Student: A phenylalanine, the first of an adjacent pair on a helix, marks this site on Francisella tularensis 2-C-methyl-D-erythritol 2,4-cyclodiphosphate synthase.

The target sequence is: MSFRIGHGYDVHKFTSAKQNIIIGGVEIAYHLGLEAHSDGDVLIHALCDAILGALGLGDIGKHFLDTDNQFKNIDSKFFLAEIKKMLDKKQYSISNIDCTIIAQAPKMLPHIEKMRACLANILEIQISQINIKATTTERLGFIGREEGIATHVVCLLYR

The starting 72-residue minibinder is: NEEEEDAENELKTLMLLAYAHAIVEKLKDKAAKRRAQRLKDRMWEIVYKDEDPAEVLKKAKELVKKIEKEAQ

This is the structural model for those sequences.
């Protein structure tokens, strides 16, 4: 049995050019949106990077920075589902996933269980295998000034 | 190195699958959508069954071109 650890980090800036945010596959009502080339799901992006990192495949940010418009408006849930298929092809199983959402606002707590359910369904794991936490920075720094939202994800794979 | 090239090719293939998905989702013509969907399904089968990442990427690029024609 071999184990692989992966870590992902992502951050997106708030923008008034759109409303509502999607985090962990859940739409949250808010007067601002997130600035992104895709649907702006900062949690799924970090989760994809964690899994890719554990597989030794780099991160999606390296390839999204190309000038190719082919990747505009990609559905983050679809991309995560494709990464799950890659896990199956490589014969890896997910042991567990731990996520931290770092945001001053909006409040994440009312939405966390739906996020867990959404991600567990896509990854075909039990909800008990994915944990999601939220915290502020006590109004310190760019998160505390409500300039954006950041996430960290750690995953453990085995086979 | 070969391991790094394989990883890049695998990731590029995943990105092409996501792109093909976006094309299929936007198609309005039902016949063209069904044809494009079948081509996307073939891409998935190649990724799942084909082990050489460079060969898989080459085949995925060919199928994406056919999917793009359905959207024209």
């Amino acid at each position: 049995m071999s184990f692989r650890i992966g870590h992902g980090y992502d951050v997106h800036k708030f923008t008034s050019a759109k409303q509502n945010i999607i985090i962990g596959g859940v739409e949250i009502a808010y007067h601002l949106g997130l600035e992104a080339h895709s649907d702006g799901d900062v949690l799924i992006h970090a989760l994809c990077d964690a899994i890719l990192g554990a597989l030794g495949l780099g991160d999606i940010g390296k390839h999204f920075l190309d000038t190719d418009n082919q990747f505009k408006n990609i559905d983050s849930k679809f991309f995560l589902a494709e990464i799950k298929k890659m896990l199956d092809k490589k014969q890896y199983s997910i042991s567990n996933i731990d996520c931290t959402i770092i945001a001053q606002a909006p409040k994440m707590l009312p939405h966390i269980e739906k996020m867990r359910a959404c991600l567990a369904n896509i990854l075909e794991i039990q909800i008990s295998q994915i944990n999601i936490k939220a915290t502020t920075t006590e109004r310190l720094g760019f998160i505390g000034r409500e300039e954006g939202i950041a996430t960290h994800v750690v995953c453990l794979l085995y086979r | 190195n070969e391991e790094e090239e394989d990883a890049e090719n695998e990731l590029k293939t995943l990105m092409l699958l996501a792109y093909a998905h976006a094309i299929v989702e936007k198609l309005k013509d039902k016949a063209a959508k069904r044809r494009a969907q079948r081509l996307k399904d073939r891409m998935w089968e190649i990724v799942y069954k084909d082990e050489d990442p460079a060969e898989v990427l080459k085949k995925a690029k060919e199928l994406v071109k056919k999917i793009e024609k359905e959207a024209q």

How do they meet?

Tutor: Every structure and binding effect here is a prediction from computer-modelled interfaces, with nothing measured. Your phenylalanine is target F78, which meets A18 and H21 on the binder's first helix. That helix also lays L11, L14 and M15 against the target. Each round alters the template, meaning the best design so far.

Student: Round 1 makes E8->W, H21->V and D50->Y. Binder E8 forms a salt bridge with target K62, H21 rests on target F78, and loop residue D50 has no regular partner. How would you categorise it?

Tutor: Affinity-reducing, by prediction, so the template stays. No reliable pose emerges, and the blame cannot be divided among the substitutions.

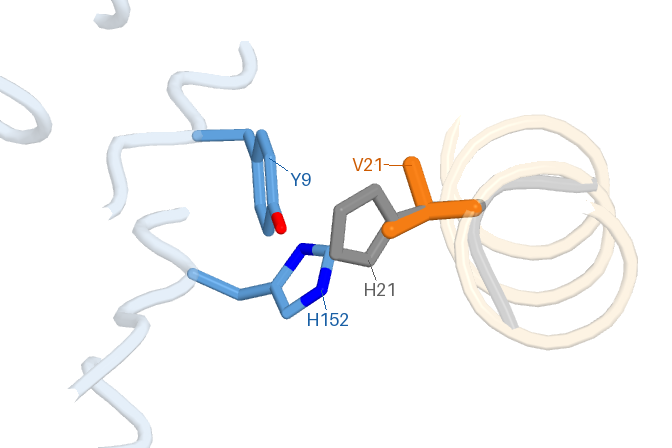
H21->V with the old binder overlaid on the new pose, showing the old side chain in gray, the new in orange, and target Y9 and H152 in blue. Only one of the repeated predictions is pictured each time, with dashes for its possible hydrogen bonds; a bond that most other predictions lack is treated as absent in the text.

Student: Round 2 tries M15->L, L17->Y and A18->I. M15 touches target H63, F64 and F71, L17 touches target E82, and A18 meets target I74, F78 and F79. Does the target get a stronger partner?

Tutor: No, a roughly equivalent one is predicted, and the template stands. The pose is too uncertain to show how these side chains fit.

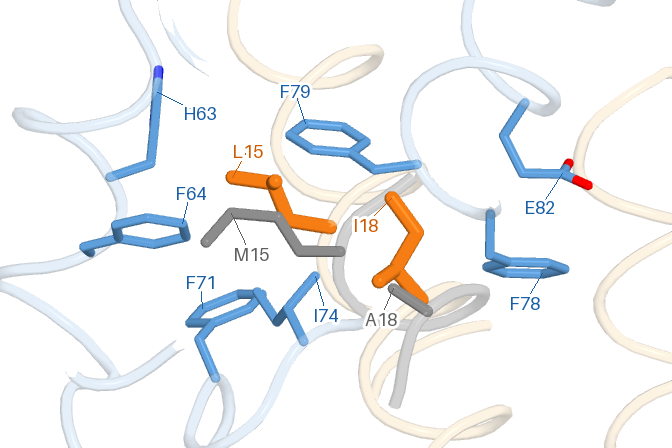
M15->L and A18->I, with target residues including H63, F71, F78 and F79.

Student: Round 3 combines L11->H, M15->V and W44->Y. L11 lies against target L52 and H63, M15 has those same aromatic neighbours, and second-helix W44 grazes target E82 and K85. Upgrade or downgrade?

Tutor: A predicted downgrade, with no dependable pose. Polar histidine may suit leucine's greasy surroundings poorly, but its effect is not isolated.

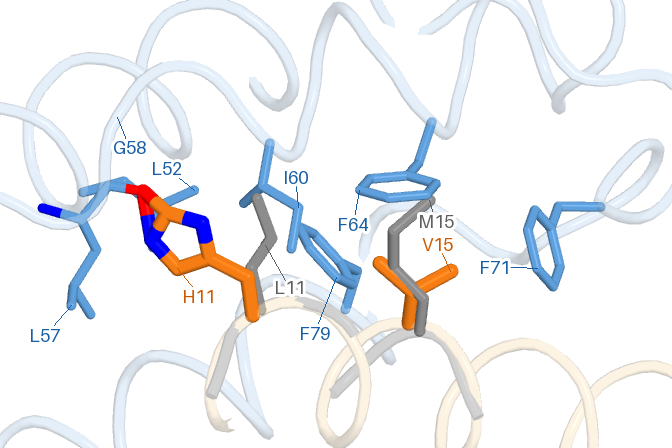
M15->V and L11->H, with target residues including L52, I60, F64 and F71.

Student: Round 4 is H21->Y alone, replacing the histidine on target F78. What happens to complex formation?

Tutor: It is predicted to be strongly favoured, and this becomes the template. Y21 lies against target F78 and E82. Binder E10, Y19 and A22 gain contacts with target L57, F71 and F78 respectively, while A18 loses target I74 and F78. The larger ring probably covers this patch better and helps seat the helix.

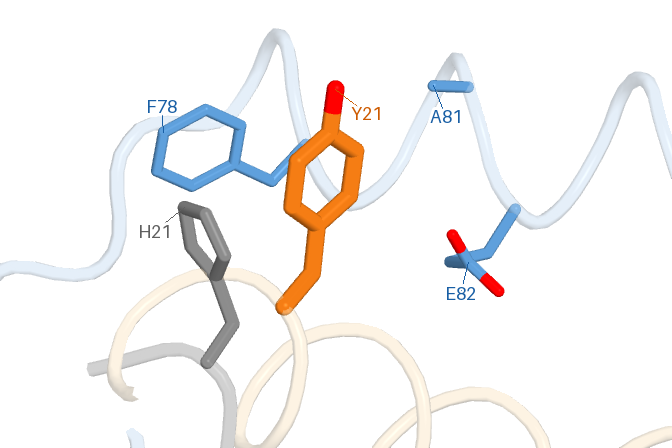
H21->Y beside target F78, A81 and E82.

Student: Round 5 makes A7->E, L17->K and E25->K, at first-helix positions touching target L57, E82 and F78 respectively. Your verdict?

Tutor: Very unfavourable; predicted binding falls sharply, and the pose is unresolved. Putting charges in place of two nonpolar contact residues may be costly, even when lysine could pair with target E82.

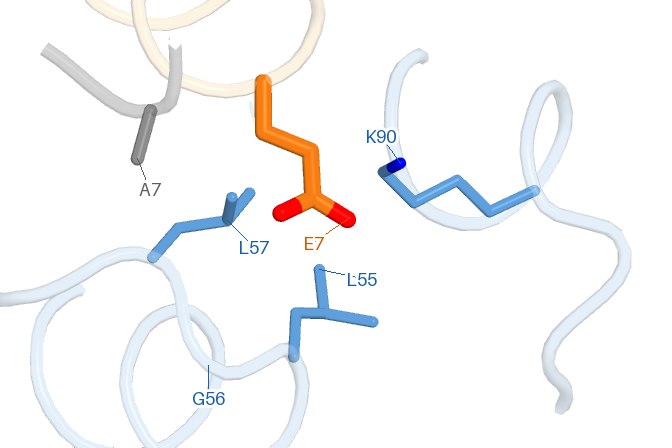
A7->E beside target L55, G56, L57 and K90.

Student: Round 6 has K12->N, L14->M and Y48->W. K12 brushes target D66, L14 sits against target E82 and M86, and second-helix Y48 meets target K89. How does it look for binding?

Tutor: Poor; modelled binding deteriorates greatly. Without a trustworthy pose, contacts cannot explain why.

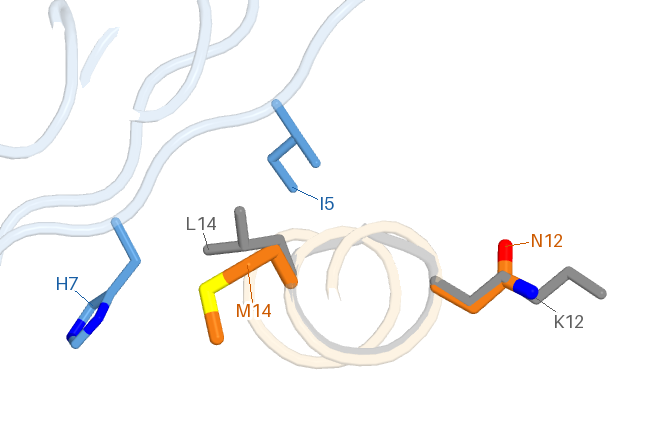
L14->M and K12->N with target I5 and H7, the old binder overlaid on the new pose.

Student: Round 7 is just A18->M, where the alanine touches target F79. Which category is that?

Tutor: Strongly affinity-reducing in the prediction. Methionine reaches target F64, F71 and F79, but the binder shifts. Binder L14 and M15 pick up target I60, and E10 pairs with target K89, while L11 loses target L52 and L14 loses target E82 and M86. The long side chain seems to lever the helix out of its seat, so new contacts need not mean a better fit.

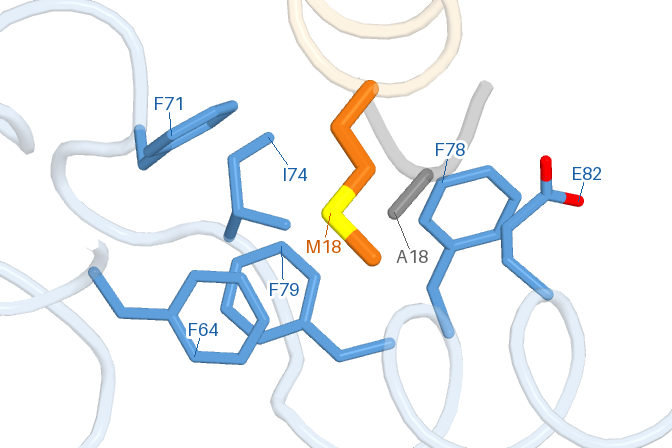
A18->M among target F64, F71, I74, F78, F79 and E82.

Student: Round 8 brings E25->K, R42->K and Y48->E. E25 rests on target F78 and Y48 on target K89, while second-helix R42 has no lasting contact. Is this a stronger partner?

Tutor: No, a weaker one is expected. K25 keeps target F78, but E48 only skims target K89. Binder L16 gains target F71, and Y21 loses target E82. The lost packing may contribute, though no single cause is clear.

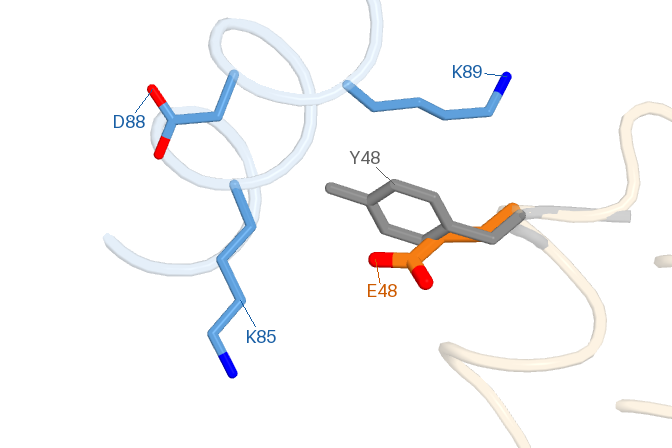
Y48->E beside target K85, D88 and K89.

Student: Round 9 tries E8->A, Y19->R and K30->P. In this template E8 lies against target H63, Y19 meets target Q70 and F71, and K30 has no stable partner. Is that a step up or down?

Tutor: A large predicted downgrade, with uncertain placement. Proline could disturb the second helix, or losing E8 could matter; the effects are entangled.

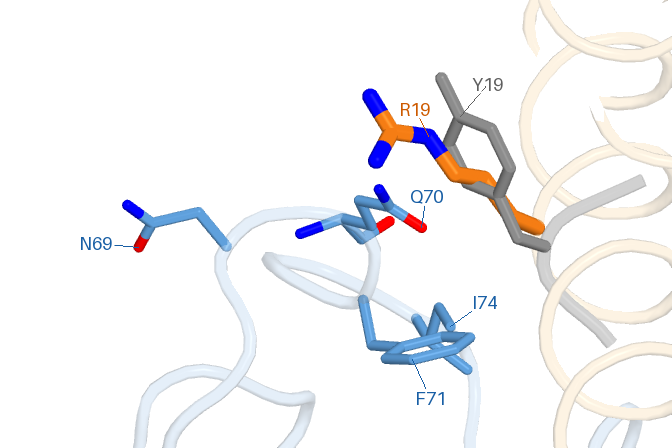
Y19->R beside target N69, Q70, F71 and I74.

Student: Round 10 makes L17->R, E25->L and W44->K. L17 touches target E82 and E25 target F78. W44 now hydrogen-bonds to target E82 and lies across target E82, K85 and M86. What do you predict for complex formation?

Tutor: It is predicted to be heavily disfavoured, and no pose is convincing. Lysine cannot reproduce tryptophan's broad face, which is one plausible cost among the three substitutions.

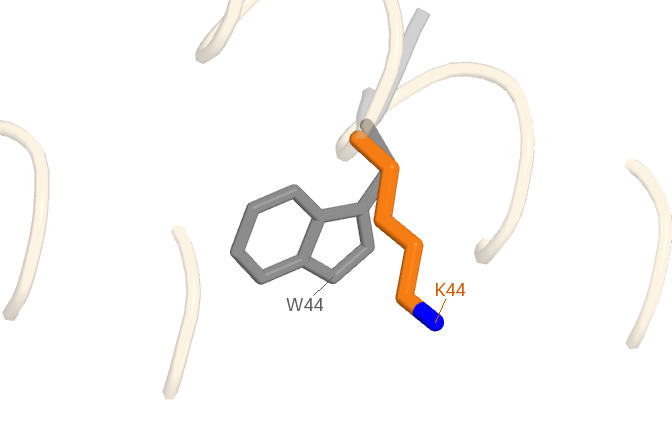
W44->K with the old binder overlaid on the new pose and no target residue near enough to draw.

Student: Round 11 is L17->H alone, changing the leucine against target E82. What is the verdict?

Tutor: Unfavourable; computed binding drops steeply. The new contacts are unclear, but the loss belongs to this substitution. Perhaps the position needs hydrophobic bulk: tyrosine appears in a neutral combination, whereas lysine and arginine appear in much weaker predicted binders.

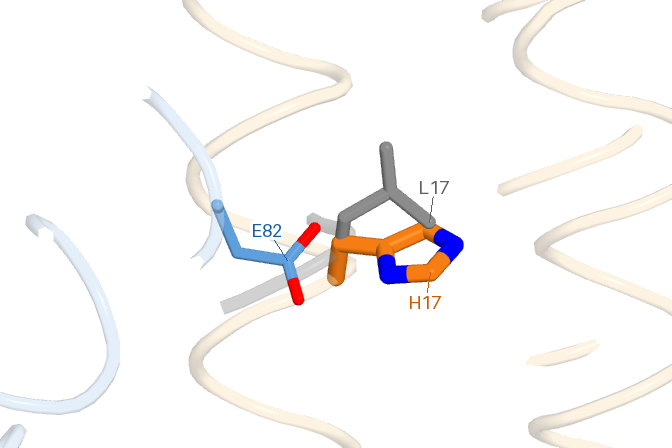
L17->H beside target E82.

Student: Round 12 combines L14->I, Y19->A and V47->Q. L14 contacts target E82 and M86, Y19 target Q70 and F71, and second-helix V47 target K89. How does binding look?

Tutor: Poor, with a large predicted decline and no settled pose. Trimming position 19 or making position 47 polar might remove useful packing, but neither is tested alone.

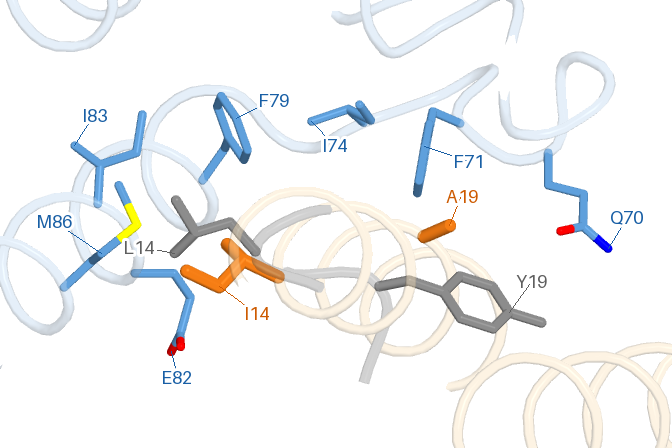
L14->I and Y19->A, with target residues including Q70, F71, F79 and M86.

Student: Round 13 is only E8->H, at the glutamate against target H63. How is it categorised?

Tutor: As strongly affinity-reducing, by prediction. The geometry is unreliable, so I can only suggest that an acid suits the neighbourhood of target K62 and H63. That would fit the losses in rounds placing tryptophan or alanine here.

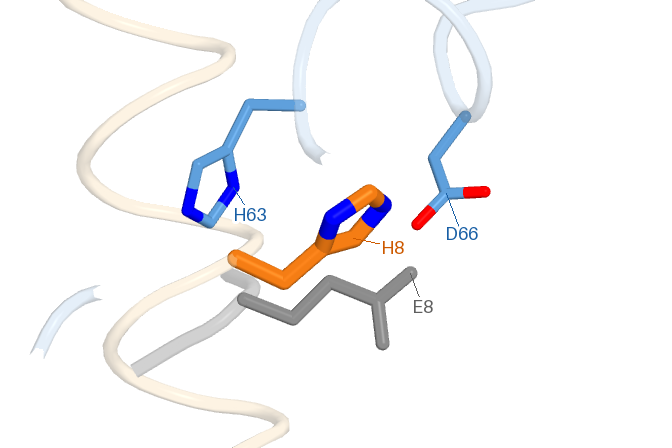
E8->H beside target H63 and D66.

Student: Round 14 makes Y21->H, K40->Y and Y48->E. Y21 touches target F78 and E82, and Y48 target K89. Second-helix K40 forms a salt bridge with target E82 but sits near target K85, another positive charge. Does this make a stronger partner?

Tutor: Yes, a stronger one is predicted, and all three enter the template. H21 keeps target F78 and hydrogen-bonds to target E82. Y40 leans on target E82 and hydrogen-bonds to both it and target K85, while E48 hardly reaches target K89. Binder K12, M15 and L16 gain target F71, I74 and Q70 respectively, and Y19 loses target F71.

Tyrosine at 40 plausibly helps by engaging both charged residues without repulsion, though no variant isolates it.

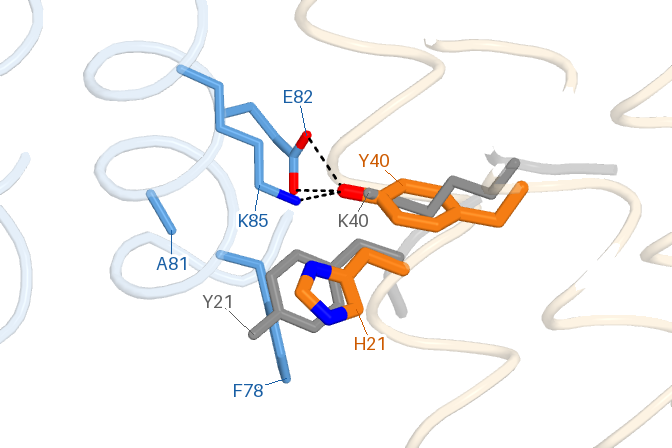
Y21->H and K40->Y beside target F78, A81, E82 and K85.

Student: Round 15 tries H21->Q, E48->Y and K66->L. H21 engages target F78 and E82, E48 grazes target K89, and third-helix K66 has no consistent contact. Upgrade or downgrade?

Tutor: Neither; a predicted sideways move, so the template holds. Q21 keeps target F78 without the hydrogen bond, and Y48 settles against target K89. Binder K12 trades target F71 for a salt bridge to target D66, and target Q70 loses binder L16 but hydrogen-bonds to binder E68. The gains and losses may cancel.

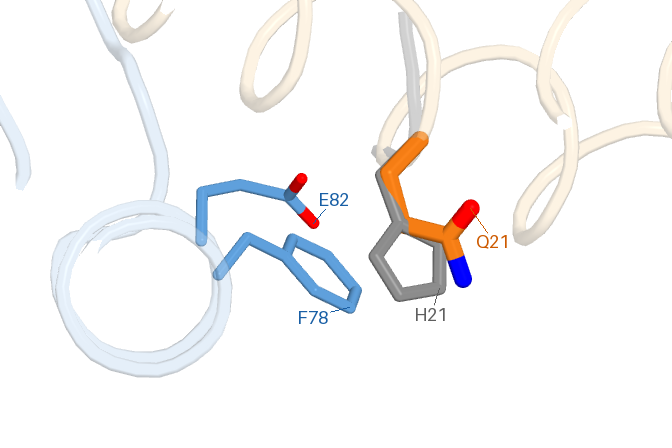
H21->Q beside target F78 and E82.

Student: Round 16 has L14->I, Y19->R and H21->M. L14 meets target E82 and M86, Y19 target Q70, and H21 target F78 and E82. How should complex formation respond?

Tutor: It is predicted to be favoured, and the template takes all three. I14 adds target F79 to the leucine's contacts, R19 keeps target Q70, and M21 stays on target F78 without the hydrogen bond. Binder W44 loses its packing against target E82. Better nonpolar coverage of the phenylalanine pair may explain the gain. Both I14 and R19 also occur in losing rounds, so a combination's result cannot be assigned to each member.

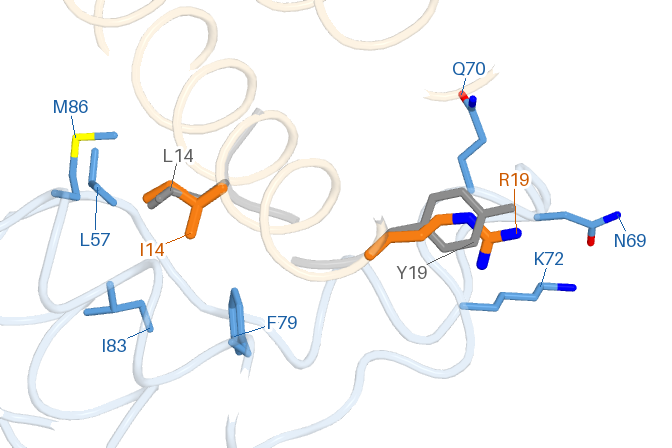
L14->I and Y19->R, with target residues including Q70, F79, I83 and M86.

Student: Round 17 makes A22->T, V24->I and E48->Y. A22 touches target F78, V24 has no steady partner, and E48 brushes target K89. What verdict would you give?

Tutor: Neutral; predicted binding is about flat, and the template is unchanged. T22 contacts target D75 and hydrogen-bonds to its backbone, I24 stays unengaged, and Y48 rests on target K89. Binder E8 pairs with target K62, and R19 bonds to the backbone of target Q70 and K72, but A18 loses target F78. The new polar bonds may only repay the cost of shedding water.

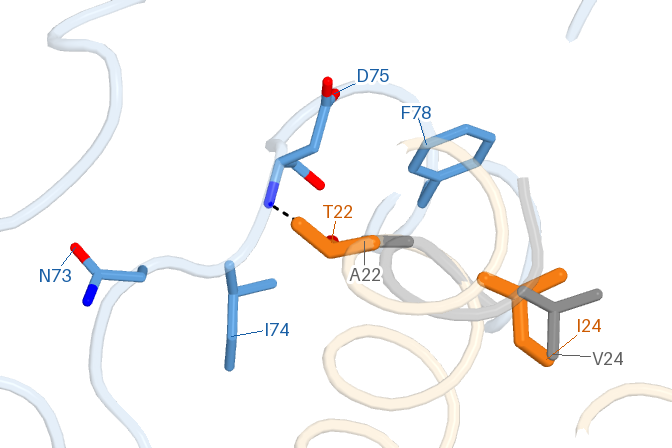
A22->T and V24->I beside target N73, I74, D75 and F78.

Student: Which design is best overall?

Tutor: The round 16 template, predicted to bind far better than the start, with a confidently modelled interface. Its net substitutions are L14->I, Y19->R, H21->M, K40->Y and Y48->E.

Its sequence is: NEEEEDAENELKTIMLLARAMAIVEKLKDKAAKRRAQRLYDRMWEIVEKDEDPAEVLKKAKELVKKIEKEAQ

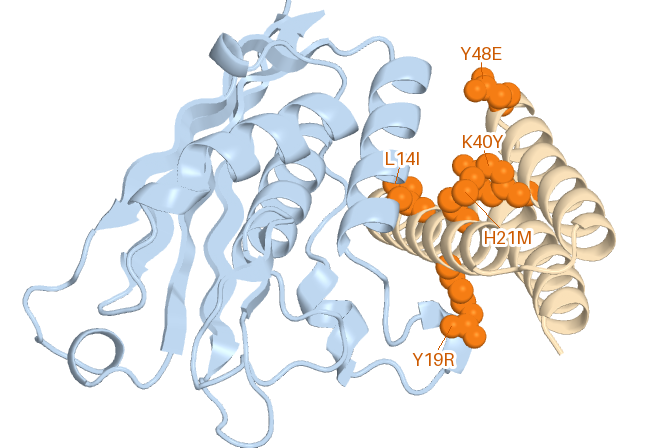
The whole final complex, with the target pale blue, the binder pale orange and side chains that differ from the start as orange spheres.

Student: So what does this target want from a binder?

Tutor: The predictions favour a hydrophobic face on the first helix. Binder L11, I14 and M15 surround target F79, L17 lies on target E82, and small A18 fits against target F78 and F79. Position 21 covers target F78, with tyrosine helping alone and methionine serving in the best combination.

Around that face, they favour acidic E8 near target H63 and retain salt bridges from binder E10 and D50 to target K90 and K89. On the second helix, they favour aromatics that can hydrogen-bond, Y40 and W44, along target E82, K85 and M86.

The clearest things to avoid are methionine at 18 and histidine at 8 or 17. Less certainly, since the evidence comes from combinations, the predictions disfavour a polar residue at 11, positive charge at 17 and replacing W44.